# Reading a nanobody interface one mutant at a time

The target is the PPC domain-containing protein from Spiroplasma.

Target sequence: MEIKERSNRILLIMNSGENIKAILNDVVFQYGIIEATIYGFGYCKEIEWGTLEKEDPIFYKKNFLKKTAIISSFNGSITDRNIHVHMSGIGTNNFIFSGHFISAISGENFSVTLDILKTE

Starting nanobody, numbered straight along the chain: QVQLQESGGGSVQPGGSLTLSCAASGYTFGIAVMGWFRQAPGKENEGVAAIRTGDGRTTYADSVKGRFTISRDNAKDTVYLRMNSLKPEDTAIYYCASDSDDYLAFSSFAYWGQGTQVTVSS

This is the structural model for those sequences.
């Protein structure tokens, strides 16, 4: 993984086969990130996500794909050091999926930008 | 990998209180959220309360807010559900559950206990 820092922004360029959720957790811890925005895109080899099943209270169904997919959006935030991301992607045969990001293994050219909201 | 054991169920009168306990054992380092679900006769399983182990934040179903409190003993890998002002509609089998996803919400959690009966009747 390559890390590029510019002012309040961190760009993560992942190698194929890395644990995206673990990397994000490690970066939050190592950089002491309290609040930030997250945006990214790229390929994944595996992905787990949640889809809304009930809304009162909220309950999500877990879904898993162990195949290459294009992650077209990867949008979220860090608040009080907690990562919350929603994503959308396209697998083979035009399989479109979207929801709450749980975990993934990076494929080709997966990159994430953290735009840190600095505090005093 | 993770084993969950509930205790503290029983029968009480309306307005009464109970405290449920859930002890986690096995590979507990992977637990990010623990919580309680319940299933009443003829009803679907529903989330009751959950706690995130990393920061102690909690969420509750609207039907139990203000009456139930979830808490965790970090040293013992144990969560508690203190249930006050119990109503007949709280009668259910209560299940402890845990998950590795750290988003504080209800879902199909990875590990489940065997359940403990709570009965509220006069």
């Amino acid at each position: 993984m390559e890390i590029k820092e510019r002012s309040n922004r961190i760009l993560l360029i992942m190698n194929s086969g890395e644990n995206i959720k673990a990397i994000l957790n490690d970066v939050v811890f190592q950089y002491g990130i309290i609040e930030a925005t997250i945006y990214g895109f790229g390929y994944c080899k595996e992905i787990e996500w949640g889809t809304l099943e009930k809304e009162d209270p909220i309950f999500y169904k877990k879904n898993f794909l162990k195949k290459t997919a294009i992650i077209s959006s990867f949008n979220g935030s860090i608040t009080d050091r907690n990562i919350h991301v929603h994503m959308s992607g396209i697998g083979t045969n035009n399989f479109i999926f979207s929801g709450h990001f749980i975990s993934a293994i990076s494929g080709e050219n997966f990159s994430v930008t953290l735009d840190i909201l600095k505090t005093e | 990998q993770v084993q969950l054991q509930e205790s503290g169920g029983g029968s009480v009168q309306p307005g009464g209180s109970l405290t449920l306990s859930c002890a986690a054992s096995g590979y507990t380092f992977g637990i990010a959220v623990m919580g309680w679900f319940r299933q009443a006769p003829g009803k679907e399983n529903e989330g009751v309360a959950a706690i995130r182990t990393g920061d102690g934040r909690t969420t509750y179903a609207d039907s139990v807010k203000g009456r139930f409190t979830i808490s965790r003993d970090n040293a013992k890998d144990t969560v508690y559900l203190r249930m006050n002002s119990l109503k007949p509609e709280d009668t259910a089998i209560y299940y402890c559950a845990s998950d590795s996803d750290d988003y504080l919400a209800f879902s199909s959690f990875a590990y489940w206990g065997q359940g403990t009966q709570v009965t509220v009747s006069s």

Every structure and every verdict below is computed, with binding judged from modelled complexes rather than measured, so whether any of these designs really binds is unknown.

## 1. Asp99, Tyr103 and Ser107

Could Asp99→Gln + Tyr103→Val + Ser107→Ile boost the binder's affinity for the target? No, the mutant is predicted to bind far worse, and the starting design stays the incumbent.

All three residues sit in CDR3. In the incumbent, Asp99 forms a salt bridge with the target's Lys62, Tyr103 packs against the target's Tyr60, His84 and His100, and Ser107 rests on the same Tyr60. The mutant's model is too uncertain to show what replaces these contacts. A likely factor is that Gln has no charge to offer Lys62 and Val has no aromatic ring, though the three mutations can't be separated.

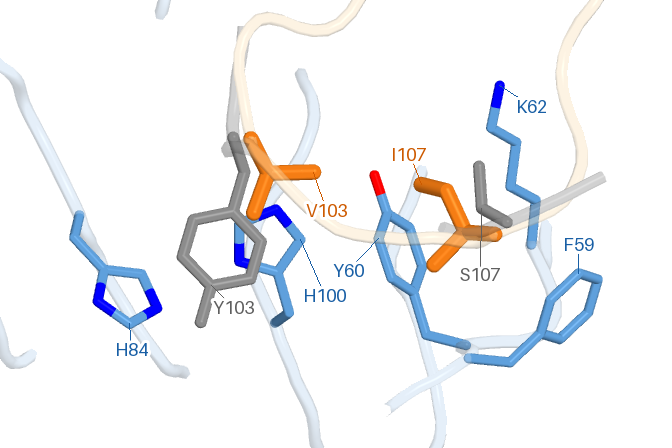
Old side chains in gray and new ones in orange show Tyr103→Val and Ser107→Ile, laid onto the earlier pose beside the target's Tyr60, His84 and His100 in blue. Each close-up shows one of several predicted models, with close polar atoms joined by dashes; the text goes by what most predictions agree on, which may be fewer bonds.

## 2. Asp55

Would Asp55→Asn be a step backward for this binder? No, it's predicted to be more like standing still, and the incumbent is kept.

Asp55, in CDR2, hydrogen-bonds to the target's Asn82 but also lies near the target's Asp80, where two negative charges face each other. Asn55 hydrogen-bonds to Asp80 instead. Asn is neutral, so the mutation probably eases that repulsion, but it also gives up the bond to Asn82. The two effects may roughly cancel.

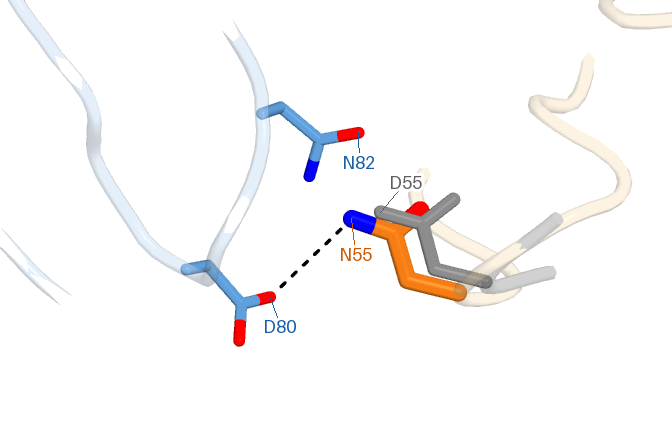
Asp55→Asn beside the target's Asp80 and Asn82.

## 3. Asp55, Phe106 and Ala110

Gain, loss or no change from Asp55→Asn + Phe106→Tyr + Ala110→Val? A large loss, according to the prediction, so the incumbent holds.

Phe106, in CDR3, packs against the target's Pro57 and Phe59, and its backbone pairs with that of the target's Tyr60. Ala110, near the end of the same loop, has no steady partner. The mutant's placement on the target is unreliable, so its new contacts can't be read. Asp55→Asn alone was level, which points to the other two mutations or to the combination. One possibility is that Tyr's added hydroxyl sits poorly in a greasy spot.

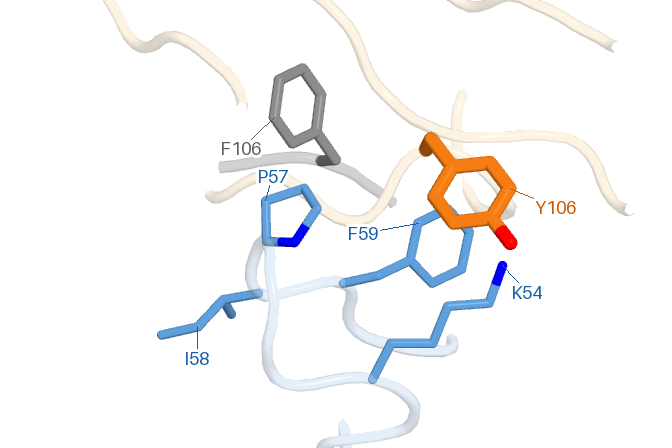
Phe106→Tyr, laid onto the earlier pose near the target's Pro57, Ile58 and Phe59.

## 4. Arg57, Ser108 and Phe109

Could Arg57→Ser + Ser108→Gly + Phe109→Ala improve predicted binding? No, it likely reduces it by a wide margin, and the incumbent remains.

Arg57 in CDR2 makes a salt bridge with the target's Asp80. In CDR3, the backbone of Ser108 hydrogen-bonds to the target's Lys62, while Phe109 only grazes that lysine. No dependable pose emerges for the mutant. Gly makes a loop more flexible, which may loosen the backbone bond at 108, but the trial doesn't show which mutation does the damage.

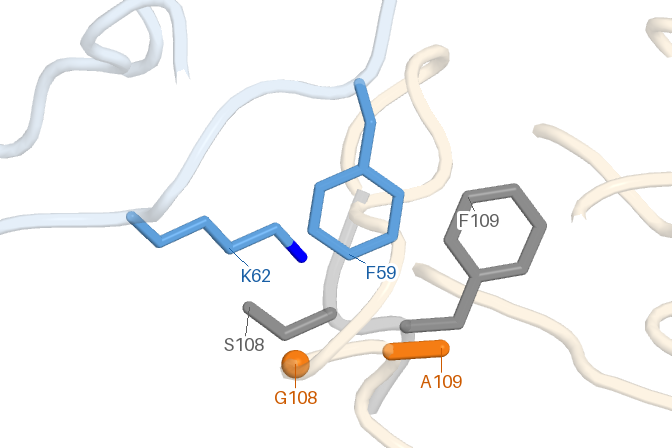
Ser108→Gly and Phe109→Ala, laid onto the earlier pose near the target's Phe59 and Lys62.

## 5. Tyr103 and Phe106

Would Tyr103→Trp + Phe106→Trp be a step backward? Yes, binding is predicted to worsen, and the incumbent stays.

Both CDR3 side chains become larger aromatics and keep their partners: Trp103 still packs on the target's Tyr60, His84 and His100, and Trp106 on its Pro57 and Phe59. What disappears is the packing of the binder's framework residue Ala61 on the target's Pro57. Perhaps two bulky rings at once shift the binder slightly, but the contacts explain the loss only in part.

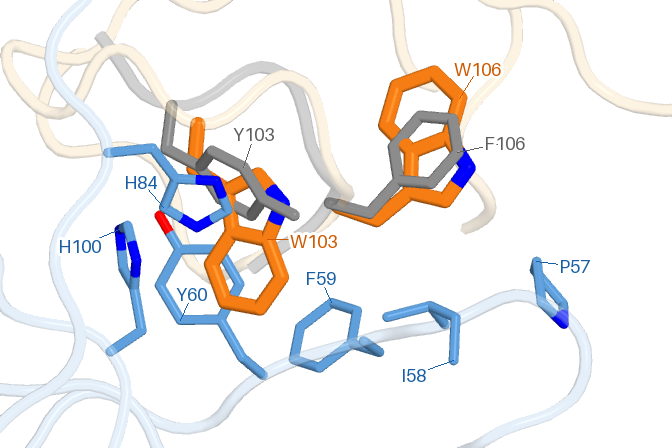
Tyr103→Trp and Phe106→Trp among the target's Pro57, Phe59, Tyr60, His84 and His100.

## 6. Asp102, Ser107 and Ser108

Gain, loss or no change from Asp102→Glu + Ser107→Leu + Ser108→Gly? Loss, and a large one by prediction. The incumbent is unchanged.

Asp102, in CDR3, forms a salt bridge with the target's Lys21. Glu keeps the negative charge but is longer. Ser107 rests on the target's Tyr60, and the backbone of Ser108 bonds to its Lys62. With no trustworthy pose for the mutant, the cause stays open. Leu's greasy bulk where a small polar residue sat is one plausible problem.

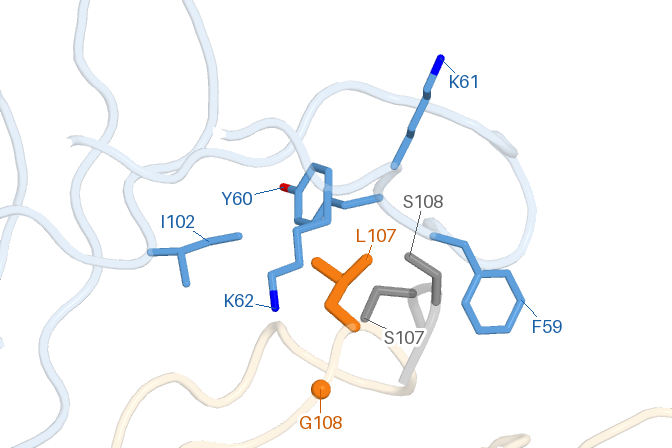
Ser107→Leu and Ser108→Gly near the target's Phe59, Tyr60 and Lys62.

## 7. Asp55 and Phe106

Could Asp55→Asn + Phe106→Trp strengthen the predicted complex? No, it likely weakens binding severely, so the incumbent carries on.

Since Asp55→Asn was level by itself, suspicion falls on adding Trp106 to this particular design. Phe106 fits against the target's Pro57 and Phe59, and Trp is also aromatic but larger. The extra size may need adjustments nearby that this mutant lacks. The model can't settle on a binding mode, so that remains a guess.

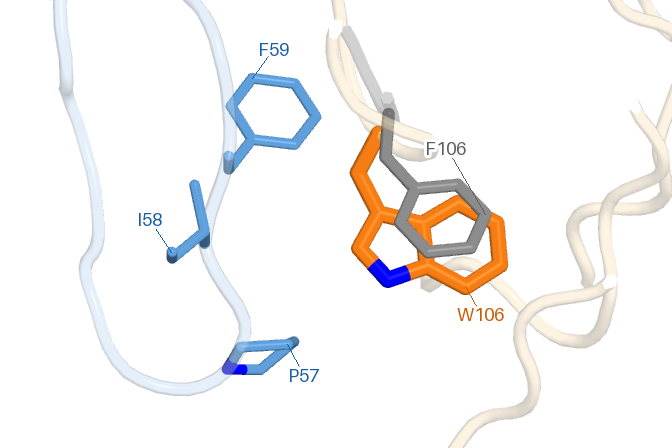
Phe106→Trp near the target's Pro57, Ile58 and Phe59.

## 8. Asp102, Tyr103 and Ser107

Would Asp102→Glu + Tyr103→Ser + Ser107→Ile set this binder back? Yes, predicted binding is far worse, and the incumbent stands.

Tyr103 is the CDR3 ring lying against the target's Tyr60, His84 and His100. Ser is tiny and has no ring, so much of that packing is probably lost. Asp102 and Ser107 change too, at the positions facing the target's Lys21 and Tyr60, and the uncertain model can't divide the blame.

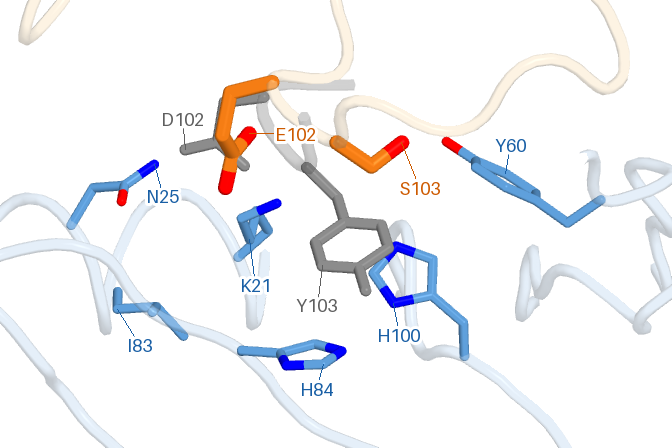
Asp102→Glu and Tyr103→Ser, laid onto the earlier pose near the target's Lys21, Tyr60, His84 and His100.

## 9. Ser100, Phe106 and Ser108

Gain, loss or no change from Ser100→His + Phe106→Trp + Ser108→Asp? Gain, the prediction says, and this mutant becomes the incumbent.

Ser100, in CDR3, had no steady partner. His100 hydrogen-bonds to the target's Glu48 and packs on Glu48 and Lys62. Asp108 keeps the backbone bond to Lys62 and adds a salt bridge with it. Trp106 holds the same contacts Phe106 had. There is a cost: the binder's Asp101 loses its salt bridge with the target's Lys21. The new polar and charged contacts probably outweigh it, though the three mutations arrive together.

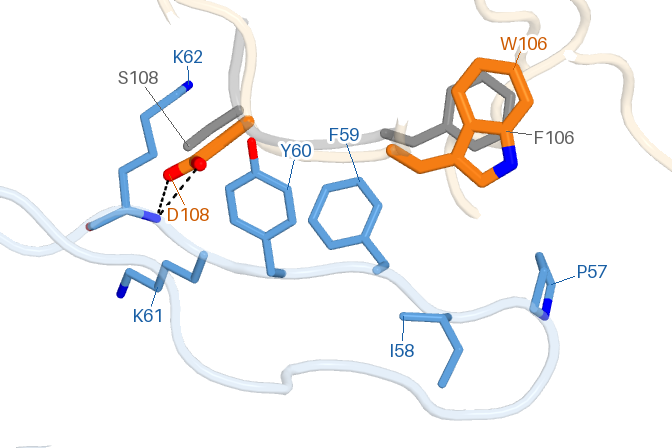
Phe106→Trp and Ser108→Asp near the target's Pro57, Phe59, Tyr60 and Lys62.

## 10. Asp102, Trp106 and Ser107

Could Asp102→Glu + Trp106→Tyr + Ser107→Val raise predicted affinity? No, it likely cuts it heavily. The incumbent is retained.

Trp106 packs on the target's Pro57 and Phe59, Ser107 on its Tyr60, and Asp102 pairs with its Lys21. The mutant's pose is too vague to compare. Tyr is a smaller ring than Trp, and Val can't form the side-chain hydrogen bonds Ser can, so either may contribute.

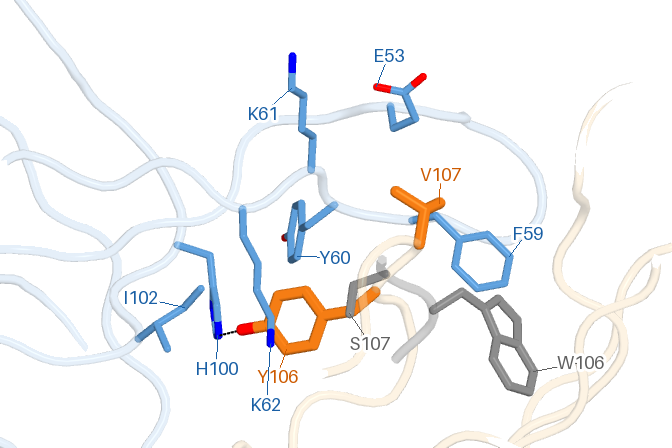
Trp106→Tyr and Ser107→Val near the target's Phe59, Tyr60 and Lys62.

## 11. Ser107 and Asp108

Would Ser107→Ile + Asp108→Tyr be a step backward? Yes, a big one by prediction, and the incumbent stays put.

Asp108 forms a salt bridge with the target's Lys62. Tyr is bulky and uncharged, so that attraction should vanish. Ile107 also places a greasy, branched side chain over the target's Tyr60. The modelled position is unreliable, and the two effects are entangled.

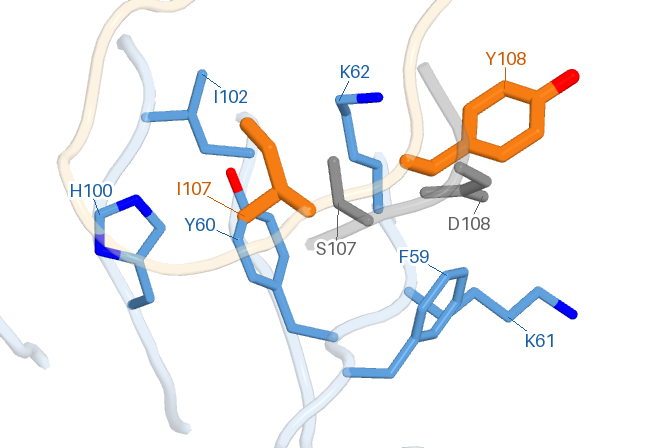
Ser107→Ile and Asp108→Tyr, laid onto the earlier pose near the target's Tyr60, Lys61 and Lys62.

## 12. Arg57 and Ser107

Gain, loss or no change from Arg57→Ala + Ser107→Thr? Gain, as predicted, and this mutant is the new incumbent.

Ala57 touches nothing steadily, so the CDR2 salt bridge with the target's Asp80 is gone, yet the design still improves. Thr107's side chain hydrogen-bonds to the backbone of the target's Tyr60 and packs on Tyr60 and Lys62. Thr keeps Ser's hydroxyl and adds a methyl group, which probably suits this spot. Asp108 shifts as well, giving up some contact with the target's Lys61 and Lys62 and packing on its Phe59.

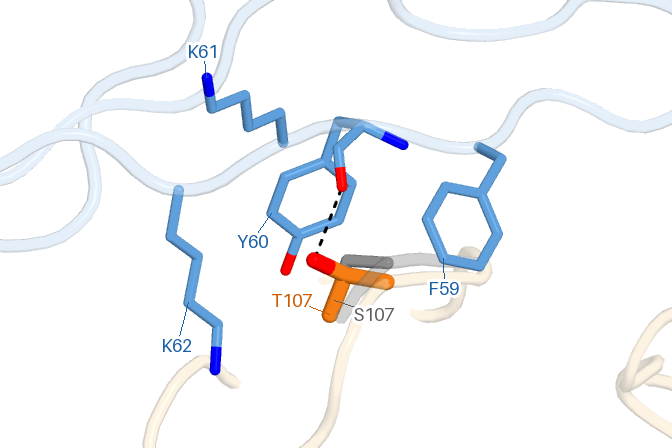
Ser107→Thr near the target's Phe59, Tyr60 and Lys62.

## 13. Asp55, Tyr103 and Ala110

Could Asp55→Asn + Tyr103→Trp + Ala110→Asp boost binding? Yes, it likely does, and the mutant takes over as the incumbent.

Asn55 now packs on the target's Asp80, and its side chain bonds to that residue's backbone. Trp103 keeps Tyr103's partners and adds the target's Ile58. Asp110 gains a salt bridge with the target's Lys62, where Ala110 had almost no contact. The added charge pairing and the wider ring are plausible sources of the gain, but their shares are unknown.

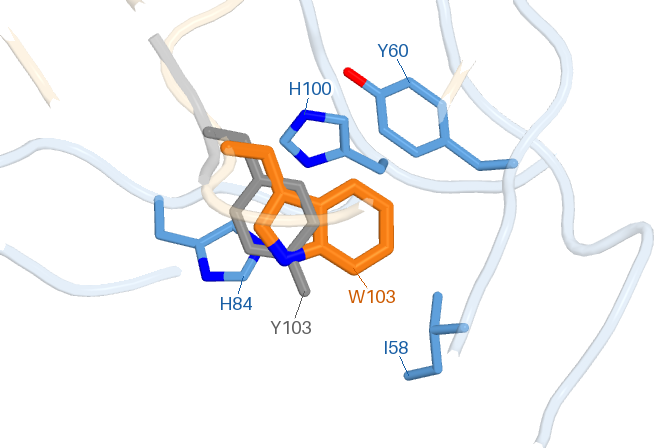
Tyr103→Trp among the target's Ile58, Tyr60, His84 and His100.

## 14. His100

Would His100→Pro be a step backward for this binder? Yes, binding is predicted to worsen, and the incumbent stays.

His100 hydrogen-bonds to the target's Glu48 and packs on its Lys62. Pro100 does neither. Its side chain can't hydrogen-bond, which likely accounts for much of the loss. As the only mutation here, it offers direct predicted support for His at this position.

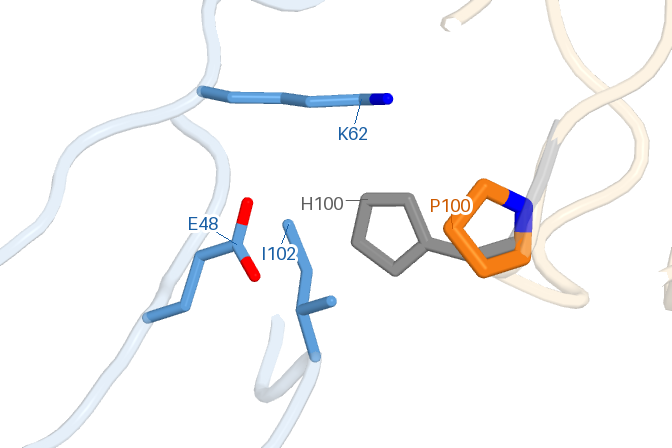
His100→Pro near the target's Glu48 and Lys62.

## 15. Ala105

Gain, loss or no change from Ala105→Glu? Gain, by prediction, and this mutant becomes the incumbent.

Ala105, in CDR3, packs on the target's Tyr60. Glu105 reaches both Tyr60 and Ile58, probably because its chain is longer. Trp103 and Trp106 give up their contacts with Ile58 in exchange. No partner appears for Glu's negative charge, so the contacts explain the gain only partly.

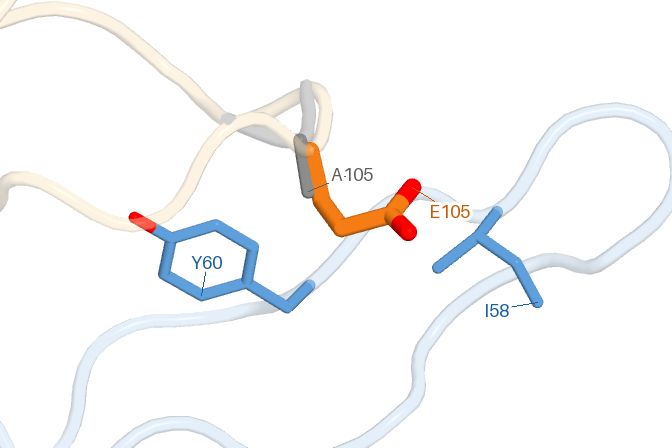
Ala105→Glu near the target's Ile58 and Tyr60.

## 16. Asp102, Trp103 and Phe109

Could Asp102→Val + Trp103→Phe + Phe109→Val help the binder hold on? No, predicted binding drops sharply, and the incumbent is kept.

Asp102 pairs with the target's Lys21, and Val has no charge to do so. Trp103 packs on the target's Tyr60, His84 and His100 and hydrogen-bonds to His84, whereas Phe's side chain can't hydrogen-bond. Both losses probably matter, but the mutant's pose is unclear and the mutations come as a set.

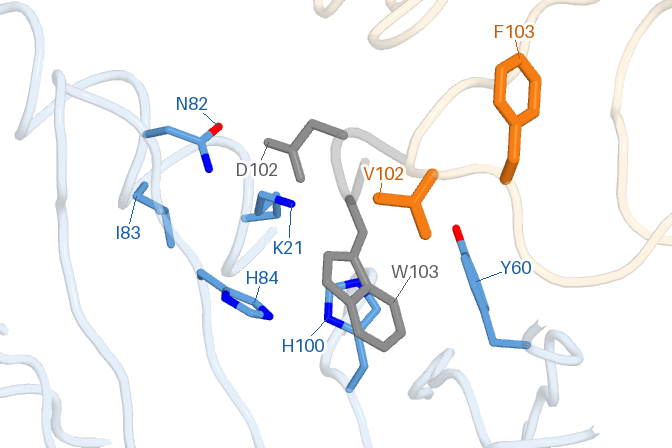
Asp102→Val and Trp103→Phe, laid onto the earlier pose near the target's Lys21, Tyr60, His84 and His100.

## 17. Arg52, Trp106 and Thr107

Would Arg52→Leu + Trp106→Met + Thr107→Leu set the design back? Yes, a long way by prediction, and the incumbent remains.

Arg52, in CDR2, hydrogen-bonds to the target's Asn82 and packs on it. Trp106 covers the target's Pro57 and Phe59, and Thr107 bonds to the backbone of its Tyr60. The replacements are all greasy and non-aromatic, so hydrogen bonding and ring packing are likely lost together. Which matters most can't be told.

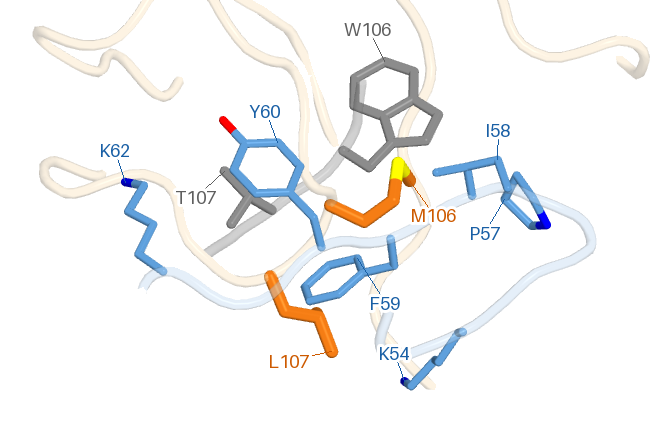
Trp106→Met and Thr107→Leu, laid onto the earlier pose near the target's Pro57, Phe59, Tyr60 and Lys62.

## 18. Asp99 and Asp108

Gain, loss or no change from Asp99→Tyr + Asp108→Gly? Loss, and a large one in the prediction. The incumbent is not replaced.

Asp99 forms a salt bridge with the target's Lys62, which neutral Tyr can't replace. Asp108 packs on the target's Phe59, and Gly has no side chain to do that. Either change could hurt, and the model gives no reliable pose to choose between them.

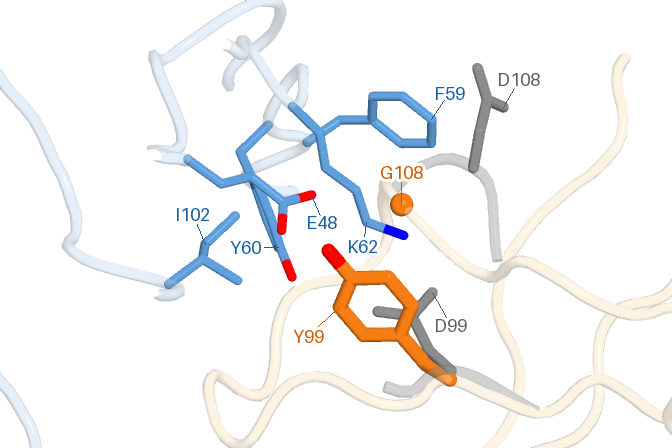
Asp99→Tyr and Asp108→Gly, laid onto the earlier pose near the target's Phe59, Tyr60 and Lys62.

## What this target wants from a binder

The overall best is the Ala105→Glu mutant, predicted to bind far better than the starting nanobody.

Final design: QVQLQESGGGSVQPGGSLTLSCAASGYTFGIAVMGWFRQAPGKENEGVAAIRTGNGATTYADSVKGRFTISRDNAKDTVYLRMNSLKPEDTAIYYCASDHDDWLEWTDFDYWGQGTQVTVSS

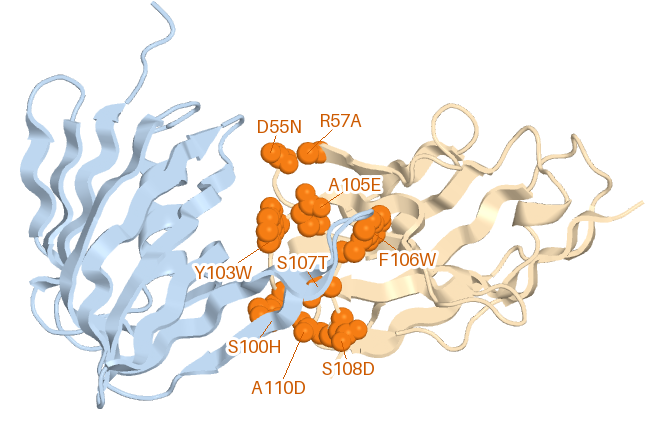
The whole final complex, with the target in pale blue, the binder in pale orange and the side chains that differ from the start as orange spheres.

The predictions favor acids facing the target's lysines. Asp99 and Asp110 pair with Lys62, Asp102 with Lys21, and the framework's Glu44, never varied, with Lys54. Every mutant that changes Asp99 or Asp102 does far worse, even when Glu keeps the charge at 102, but always alongside other mutations.

They also favor large aromatics at 103 and 106, against the target's Tyr60, His84 and His100 and its Pro57 and Phe59. Trp at 106 depends on context: it appears in two losing mutants before it appears in a winning one. Small or non-aromatic replacements at either position occur only in large losses.

Position 107 seems to want a small side chain with a hydroxyl. Thr is in a winning mutant, while Ile, Leu and Val appear only in poor ones. Position 108 favors Asp over Gly or Tyr, again from combined mutations.

The clearest single-mutation lessons are His over Pro at 100, near the target's Glu48, and Glu over Ala at 105. In CDR2, Asn55 is at least tolerated beside the target's Asp80, and Arg57 looks dispensable. Arg52, which holds the target's Asn82, is best left alone until it is tested by itself.